User: How does this starting minibinder sit on its target, a carrier domain-containing protein from an unclassified Frankia?

Target: MSGDAGRIGASRIEPADVRAVVTVFVGEYGTVPPGGVPQEALLSDLDVDSLGLVDLLTLLEREFGVEVPDERIAGISSVADLIDEVVAVSLPGGAHGPGRGDDERSPLS

Starting design: SIVEEIKKAYIEAFVAIRKILLAKKSLKEAVEELKKVKEDIEKSIEIIKKLLEEYKNSNEGEEIEKFLNQFIDMHEAIDKLIKRYEEEIANQ

The predicted pose of the binder on its target:
């Protein structure tokens, strides 16, 4: 097995893995429904206030070895938002943000 | 836009709180810094309430109200944390 076949999947963060960590966090903080936290649940409905989100985000970044950019934080209100941000920053290229539409660096090359 | 400026202010407050908590400062130092952020949040709430009155019948009004609620939530959360730290200091 001498291939340089991608090791990309070896460190890939799956949505279910993030959801599981969120479920454990919420369970120590408050009440968790059977089957874990729903992806569409608002963090506020799970009793995760703004400071709870600080702690939860810090835990997720440490657990998964990622760093969520500051400008993405204001858009996090649901479990799904949180999962999406952690997964997005884990992908090769880190493809998100509005800069992709800019004319100065995309199509003229 | 006015909504983007409000959003920036929210992110700045969130990041400021996070930096205070991660710095592993003494409880007394953390309380002092958290109180300054709380004052900034209070000023932001006053400004956003005035903007909401001005814009409540506009397309932006609904989103301004959503951010006002987020700032109020943050204010309540930081106030509870400060009180908890002050109790811990008093019990030392």
């Amino acid at each position: 097995m001498s291939g340089d076949a991608g090791r990309i999947g070896a460190s890939r963060i799956e949505p279910a893995d993030v959801r599981a960590v969120v479920t454990v966090f919420v369970g120590e903080y408050g009440t968790v429904p059977p089957g874990g936290v729903p992806q569409e649940a608002l963090l506020s409905d799970l009793d995760v206030d703004s400071l709870g989100l600080v702690d939860l985000l810090t835990l997720l970044e440490r657990e998964f070895g990622v760093e969520v950019p500051d400008e993405r934080i204001a858009g996090i209100s649901s479990v799904a938002d949180l999962i999406d941000e952690v997964v997005a920053v884990s992908l090769p290229g880190g493809a998100h943000g509005p800069g992709r539409g800019d004319d100065e660096r995309s199509p003229l090359s | 836009s006015i909504v983007e400026e409000i959003k920036k202010a929210y992110i700045e407050a969130f990041v400021a709180i996070r930096k205070i908590l991660l710095a592993k400062k003494s409880l007394k130092e953390a309380v002092e810094e958290l109180k300054k952020v709380k004052e900034d949040i209070e000023k932001s709430i006053e400004i956003i309430k005035k903007l909401l009155e001005e814009y409540k019948n506009s397309n932006e009004g609904e989103e301004i109200e959503k951010f006002l609620n987020q700032f109020i939530d943050m204010h309540e959360a930081i106030d509870k944390l400060i009180k908890r730290y002050e109790e811990e200091i008093a019990n030392q």

Reply: Nothing here is measured: the structures and all effects on binding come from a model. The binder's first helix lays Phe14 against the target's Leu53, Val54 and Ile73, with Arg18 reaching the target's Thr58 and Glu61. Its third helix lies along the target's Asp49, Ser50 and Leu51. Each mutant is compared with the parent, the best design so far.

User: Take glutamate in place of the binder's Lys7, phenylalanine in place of Ile11 and tryptophan in place of Phe14. Lys7 touches the target's Ala74, and Ile11 its Asp70, Glu71 and Ala74.

Reply: This mutant badly underperforms in silico, with no reliable pose. Two enlarged side chains may crowd the interface, while glutamate adds negative charge near an acidic stretch of the target.

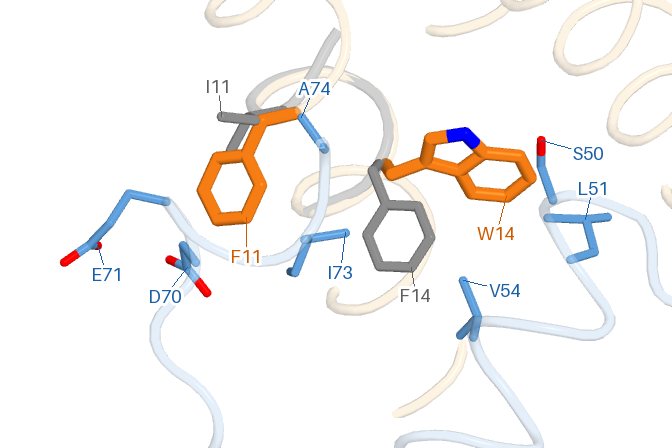
Tryptophan at 14 and phenylalanine at 11 near the target's Val54, Asp70 and Ile73, with old side chains gray, new ones orange and target residues blue. Throughout, dashed lines are the polar contacts of just the one model drawn; the discussion ignores those that don't recur across predictions.

User: What about glutamate in place of Lys7, leucine in place of Phe14 and serine in place of Val15, which rests on the target's Asp70?

Reply: By the model, it is far less likely to bind, and its placement is uncertain. Leucine and serine both offer less nonpolar surface, which may leave the interface underfilled.

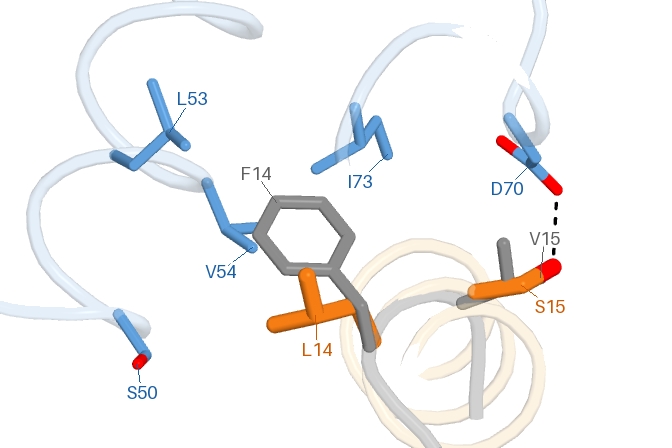
Leucine at 14 and serine at 15 near the target's Val54, Asp70 and Ile73.

User: And leucine in place of both Tyr10 and Phe14, with methionine in place of Lys80? Tyr10 touches the target's Ala74, and Lys80 pairs with its Asp49.

Reply: It underperforms by a wide margin in silico, and no dependable pose emerges. Losing both aromatic rings and a salt bridge could explain that.

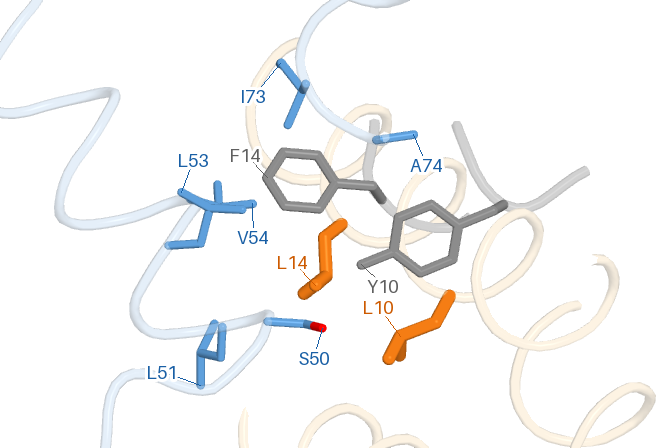
Leucines at 10 and 14 near the target's Leu53, Ile73 and Ala74.

User: Suppose tryptophan in place of Phe14, and asparagine in place of both Asp73 and Met74. Asp73 hydrogen-bonds to the target's Ser50, which Met74 leans on.

Reply: The model rates it less likely to bind. Trp14 keeps the ring's contacts, reaches the target's Leu57 and hydrogen-bonds to its Asp70, while the binder's Leu21 settles against target Val54. Asn74 hydrogen-bonds to target Ser50, but Asn73 makes no lasting contact. A larger ring evidently can fit, so the cost may lie in the third helix.

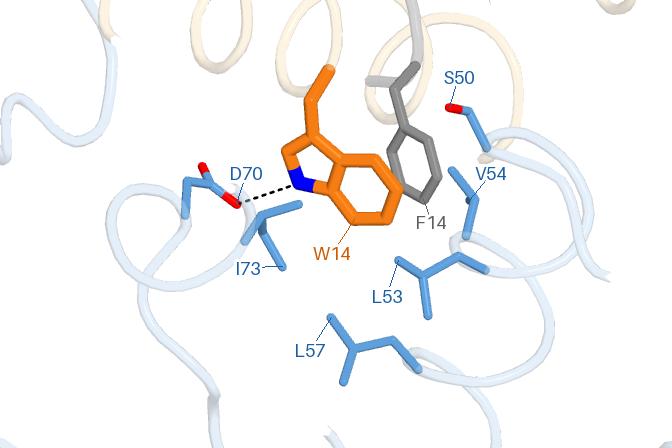
Tryptophan at 14 among the target's Leu53, Val54, Leu57, Asp70 and Ile73.

User: How about valine in place of Ile11, threonine in place of Phe14 and lysine in place of Arg18? Arg18 lies on the target's Val54, hydrogen-bonds to Thr58 and forms a salt bridge with Glu61.

Reply: In silico it underperforms severely, without a trustworthy pose. Threonine probably cannot fill the ring's space, and lysine keeps the charge but has fewer ways to hydrogen-bond.

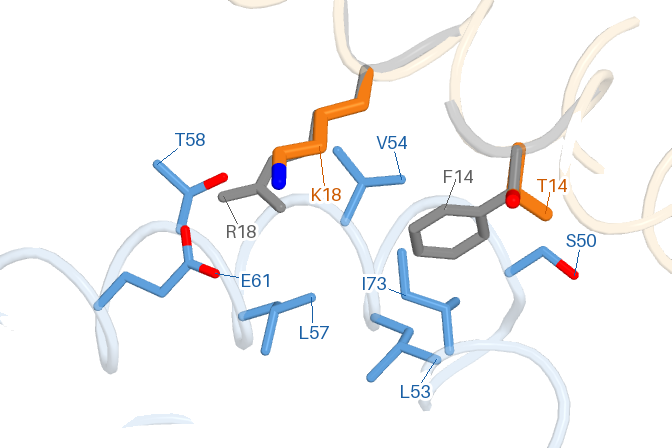
Lysine at 18 and threonine at 14 near the target's Val54, Thr58 and Glu61.

User: Consider tyrosine in place of Lys7 and arginine in place of both Ile11 and Leu22. Leu22 only grazes the target's Thr58.

Reply: Binding is much less likely, by the model, which cannot place this mutant reliably. Although the target is acidic nearby, arginine may be too long for position 11, beside the target's Ala74.

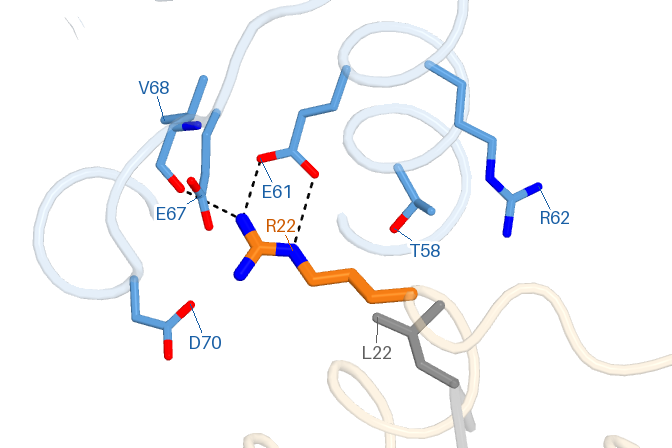
Arginine at 22 with the target's Thr58, Glu61 and Arg62.

User: What of valine in place of both Ile11 and Leu21, with lysine in place of Gln70? Leu21 brushes the target's Val54, and Gln70 skims its Ser50 and Ala74.

Reply: This mutant outperforms the parent in silico and replaces it. Lys70 hydrogen-bonds to the target's Ser77 and Ile76 backbone. Val11 keeps target Asp70 and Ala74, while Val21 has no stable contact. The binder's Asp73 now meets target Asp49, and Ile17 loosens from target Leu51. Lysine's reach to the loop is a plausible cause, though no substitution is isolated.

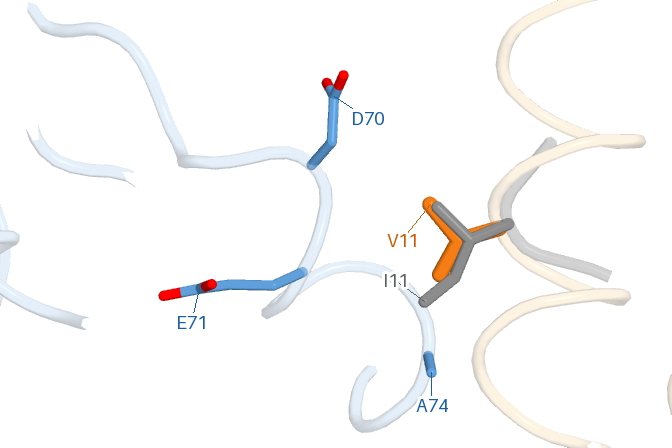
Valine at 11 beside the target's Asp70, Glu71 and Ala74.

User: Now take glycine in place of Ala16, leucine in place of Ile17 and methionine in place of Asp73. Ala16 has no regular target contact, Ile17 hardly reaches the target's Leu51, and Asp73 engages its Asp49 and Ser50.

Reply: By the model, it is far more likely to bind, and it becomes the parent. Leu17 nestles against the target's Ser50 and Val54. Met73 only brushes target Ser44, Asp49 and Ser50, and Gly16 stays clear. Closer packing and the removal of one acid from beside another may together outweigh the lost hydrogen bonds.

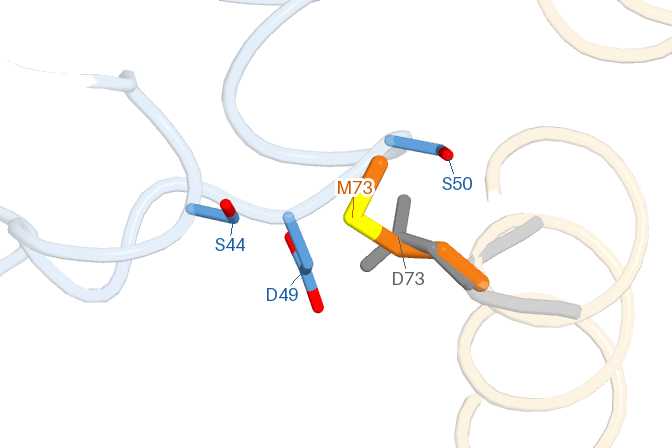
Methionine at 73 near the target's Ser44, Asp49 and Ser50.

User: What about glutamate in place of Lys70, asparagine in place of Met74 and methionine in place of Leu81? These meet the target's Ile76 and Ser77, its Ser50, and its Leu51, respectively.

Reply: It heavily underperforms in silico, with no settled pose. Glutamate cannot donate lysine's hydrogen bonds, and asparagine again removes nonpolar bulk at 74; either could matter.

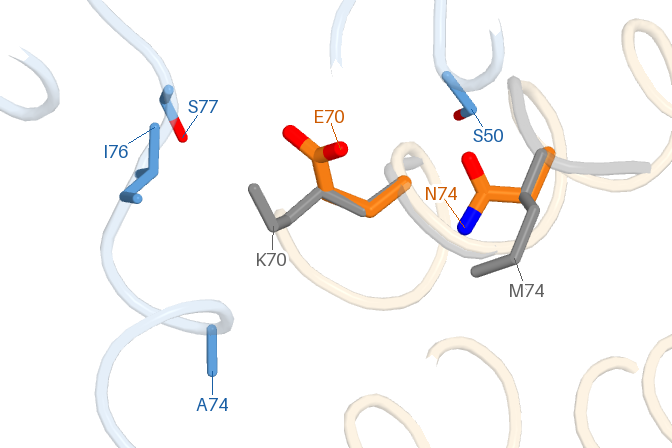
Glutamate at 70 and asparagine at 74 near the target's Ser50, Ile76 and Ser77.

User: And serine in place of Ala23, leucine in place of Met74 and phenylalanine in place of Glu87? Only Met74 consistently touches the target, at Ser50.

Reply: It performs about the same in silico, so the parent stays. Leu74 rests on target Ser50 with a backbone hydrogen bond, while Ser23 and Phe87 remain uninvolved. The binder's Met73 and Ala77 gain packing on target Ser44 and Ser50, respectively, without evident benefit. Leucine seems an adequate nonpolar substitute.

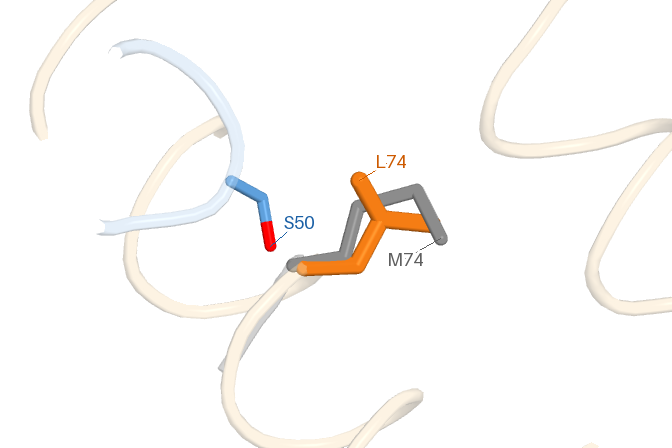
Leucine at 74 beside the target's Ser50.

User: Suppose methionine in place of Phe14, histidine in place of Arg18 and proline in place of Ala77, which touches the target's Asp49.

Reply: The model finds this one much less likely to bind and offers no firm pose. Proline may distort the third helix, and histidine is probably too short to reach the target's Glu61.

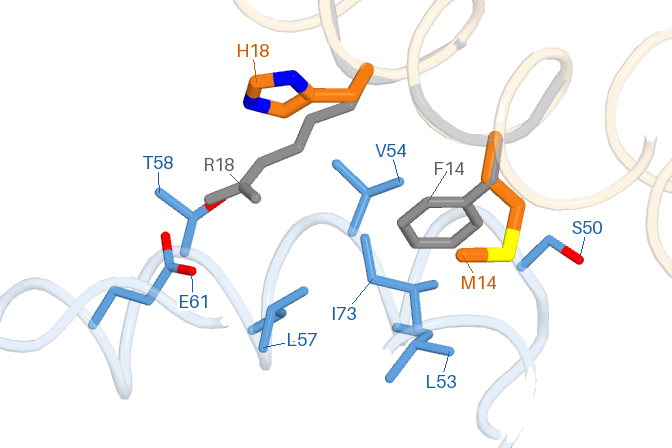
Histidine at 18 and methionine at 14 near the target's Val54, Thr58 and Glu61.

User: How about serine in place of Phe14, tryptophan in place of Val15 and asparagine in place of Phe67, which lies against the target's Ala74?

Reply: It greatly underperforms in silico, its position unresolved. Small polar residues replace two contacting rings, and added bulk at 15 apparently cannot compensate.

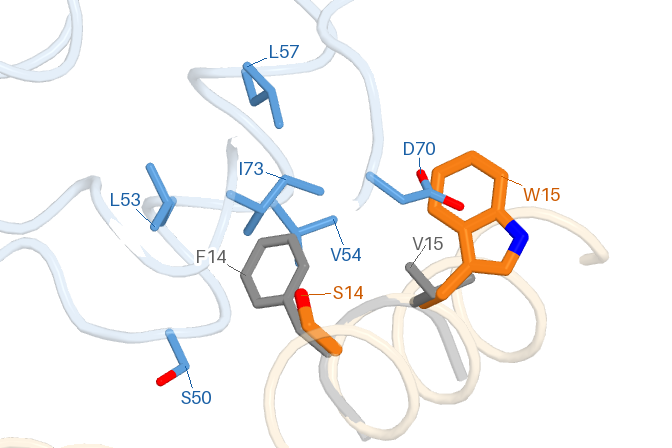
Serine at 14 and tryptophan at 15 near the target's Val54, Asp70 and Ile73.

User: Consider serine in place of Tyr10, histidine in place of Phe14 and tyrosine in place of Phe67. Tyr10 and Phe67 both touch the target's Ala74.

Reply: Binding becomes far less likely, by the model, and no pose is convincing. Histidine is aromatic but polar, probably a poor match for the greasy patch, and serine gives up most of tyrosine's surface.

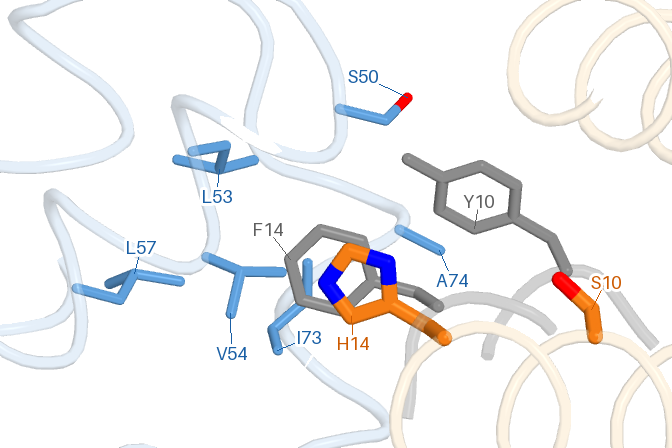
Histidine at 14 and serine at 10 near the target's Leu53, Ile73 and Ala74.

User: What of threonine in place of Leu17, methionine in place of Arg18 and histidine in place of Met73? Leu17 and Arg18 share the target's Val54, while Met73 skims the region around its Asp49.

Reply: In silico, the mutant underperforms sharply and lacks a credible pose. Methionine cannot form arginine's salt bridge, and threonine presumably weakens the packing at 17.

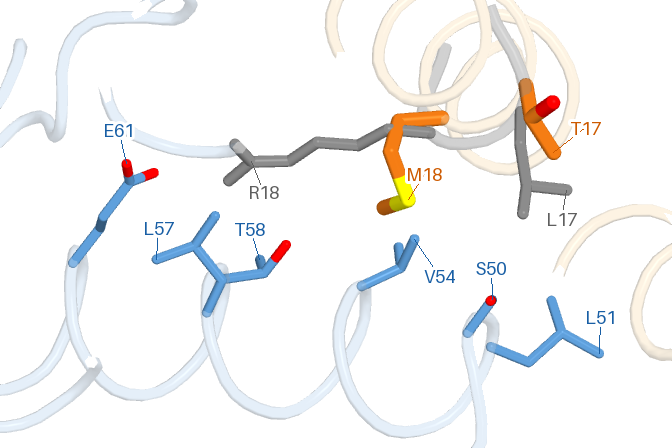
Methionine at 18 and threonine at 17 near the target's Ser50, Val54 and Glu61.

User: Take glutamine in place of Phe14, asparagine in place of Val15 and leucine in place of Arg18, which together span the target's Leu53 to Ile73.

Reply: It is much less likely to bind, by the model, with no clear placement. The chemistry looks inverted: polar groups where nonpolar ones packed, and a hydrocarbon where the target offers a charge.

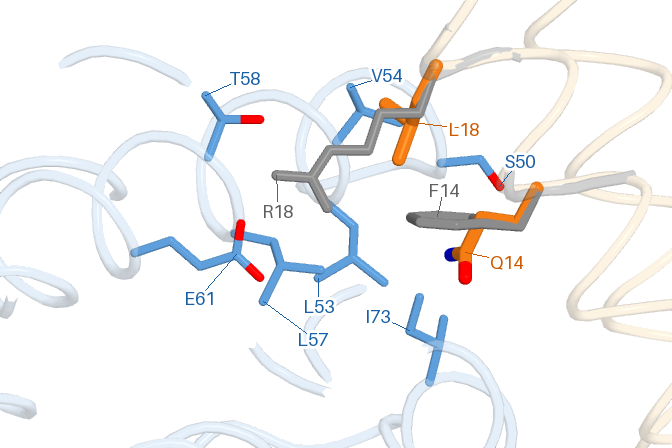
Leucine at 18 and glutamine at 14 near the target's Val54, Glu61 and Ile73.

User: And tryptophan in place of Lys7, arginine in place of Val11 and methionine in place of Phe14? Lys7 and Val11 both touch the target's Ala74, and Val11 also its Asp70.

Reply: This underperforms drastically in silico, leaving the pose in doubt. Bulk at 7 and 11 may hold the helix away, while flexible methionine may not reproduce the ring's flat face.

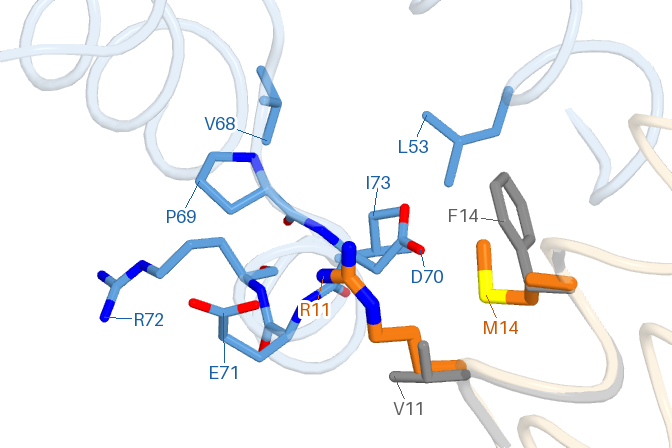
Methionine at 14 and arginine at 11 near the target's Leu53, Asp70 and Ile73.

User: What about lysine in place of Asn59, leucine in place of Met74 and valine in place of Ile78? Only Met74 has a lasting contact, with the target's Ser50.

Reply: By the model, it is about as likely to bind as the parent, which is retained. Leu74, Met73 and Ala77 repeat the contacts of the earlier Leu74 mutant, and Arg18 adds the target's Leu57. Lys59 and Val78 stay off the interface, which may explain their apparent neutrality.

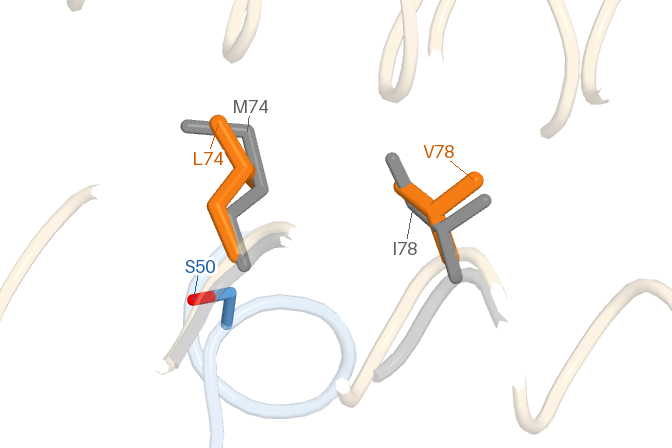
Leucine at 74 and valine at 78, with the target's Ser50.

User: Suppose isoleucine in place of both Val11 and Phe14, with glutamate in place of Arg18, the partner of the target's Glu61.

Reply: The mutant underperforms in silico and binds elsewhere in the prediction. Ile11 meets the target's Asp17, and Ile14 its Ala20 and Val21. Glu18 pairs with target Arg19, touches Ala20 and hydrogen-bonds to Thr23. Repulsion from target Glu61 and the missing ring plausibly disfavor the original site.

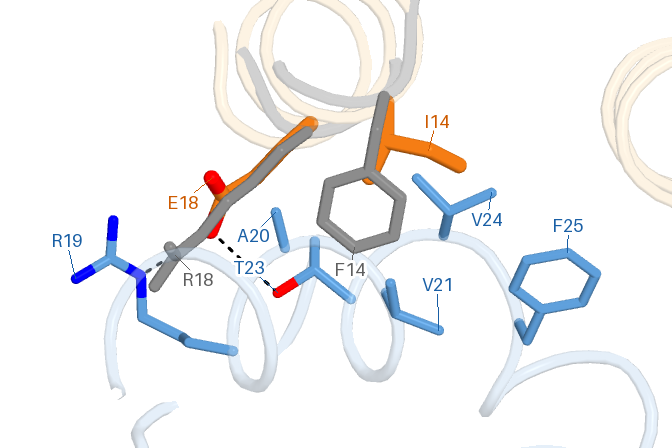
Glutamate at 18 and isoleucine at 14 near the target's Arg19, Ala20, Val21 and Thr23.

User: How about histidine in place of Phe14, serine in place of Val15 and phenylalanine in place of Arg18? These cover the target's nonpolar patch, Asp70 and Glu61.

Reply: It is far less likely to bind, by the model, and the pose shifts. His14 hydrogen-bonds to the target's Glu28 and Ser15 to its Glu63, while Phe18 lies among its Val21, Val24, Leu59 and Glu63. These contacts apparently cannot replace the original ones.

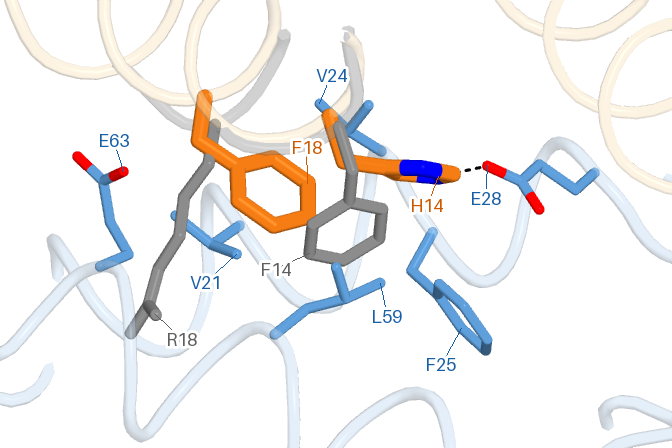
Phenylalanine at 18 and histidine at 14 near the target's Val21, Glu28, Leu59 and Glu63.

User: Which design is best overall?

Reply: The one carrying Val11, Gly16, Leu17, Val21, Lys70 and Met73. It far outperforms the start in silico, with a confidently predicted interface.

Final design: SIVEEIKKAYVEAFVGLRKIVLAKKSLKEAVEELKKVKEDIEKSIEIIKKLLEEYKNSNEGEEIEKFLNKFIMMHEAIDKLIKRYEEEIANQ

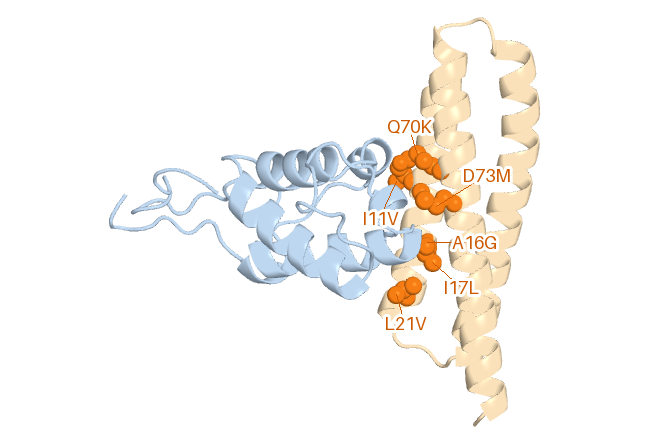
The final complex, target pale blue and binder pale orange, with side chains that differ from the start as orange spheres.

User: What does this target want from a binder?

Reply: The predictions favor phenylalanine at binder position 14, against the target's Leu53, Val54 and Ile73, and arginine at 18, reaching its Thr58 and Glu61. Every mutant changing either loses ground, though always with other substitutions present.

Around them, the model favors compact nonpolar residues at 11 and 15, leucine at 17, and Lys7, Tyr10 and Phe67 around the target's Ala74. Lysine at 70 supplies hydrogen bonds to the target's Ile76 and Ser77. Methionine suits 73, either methionine or leucine suits 74, and Val21 and Leu81 cover the target's Leu51.

The predictions argue against small or polar residues at 14, bulk at 11, asparagine at 74, proline within the helix, and acids at 7, 18, 70 or 73 facing this largely acidic target.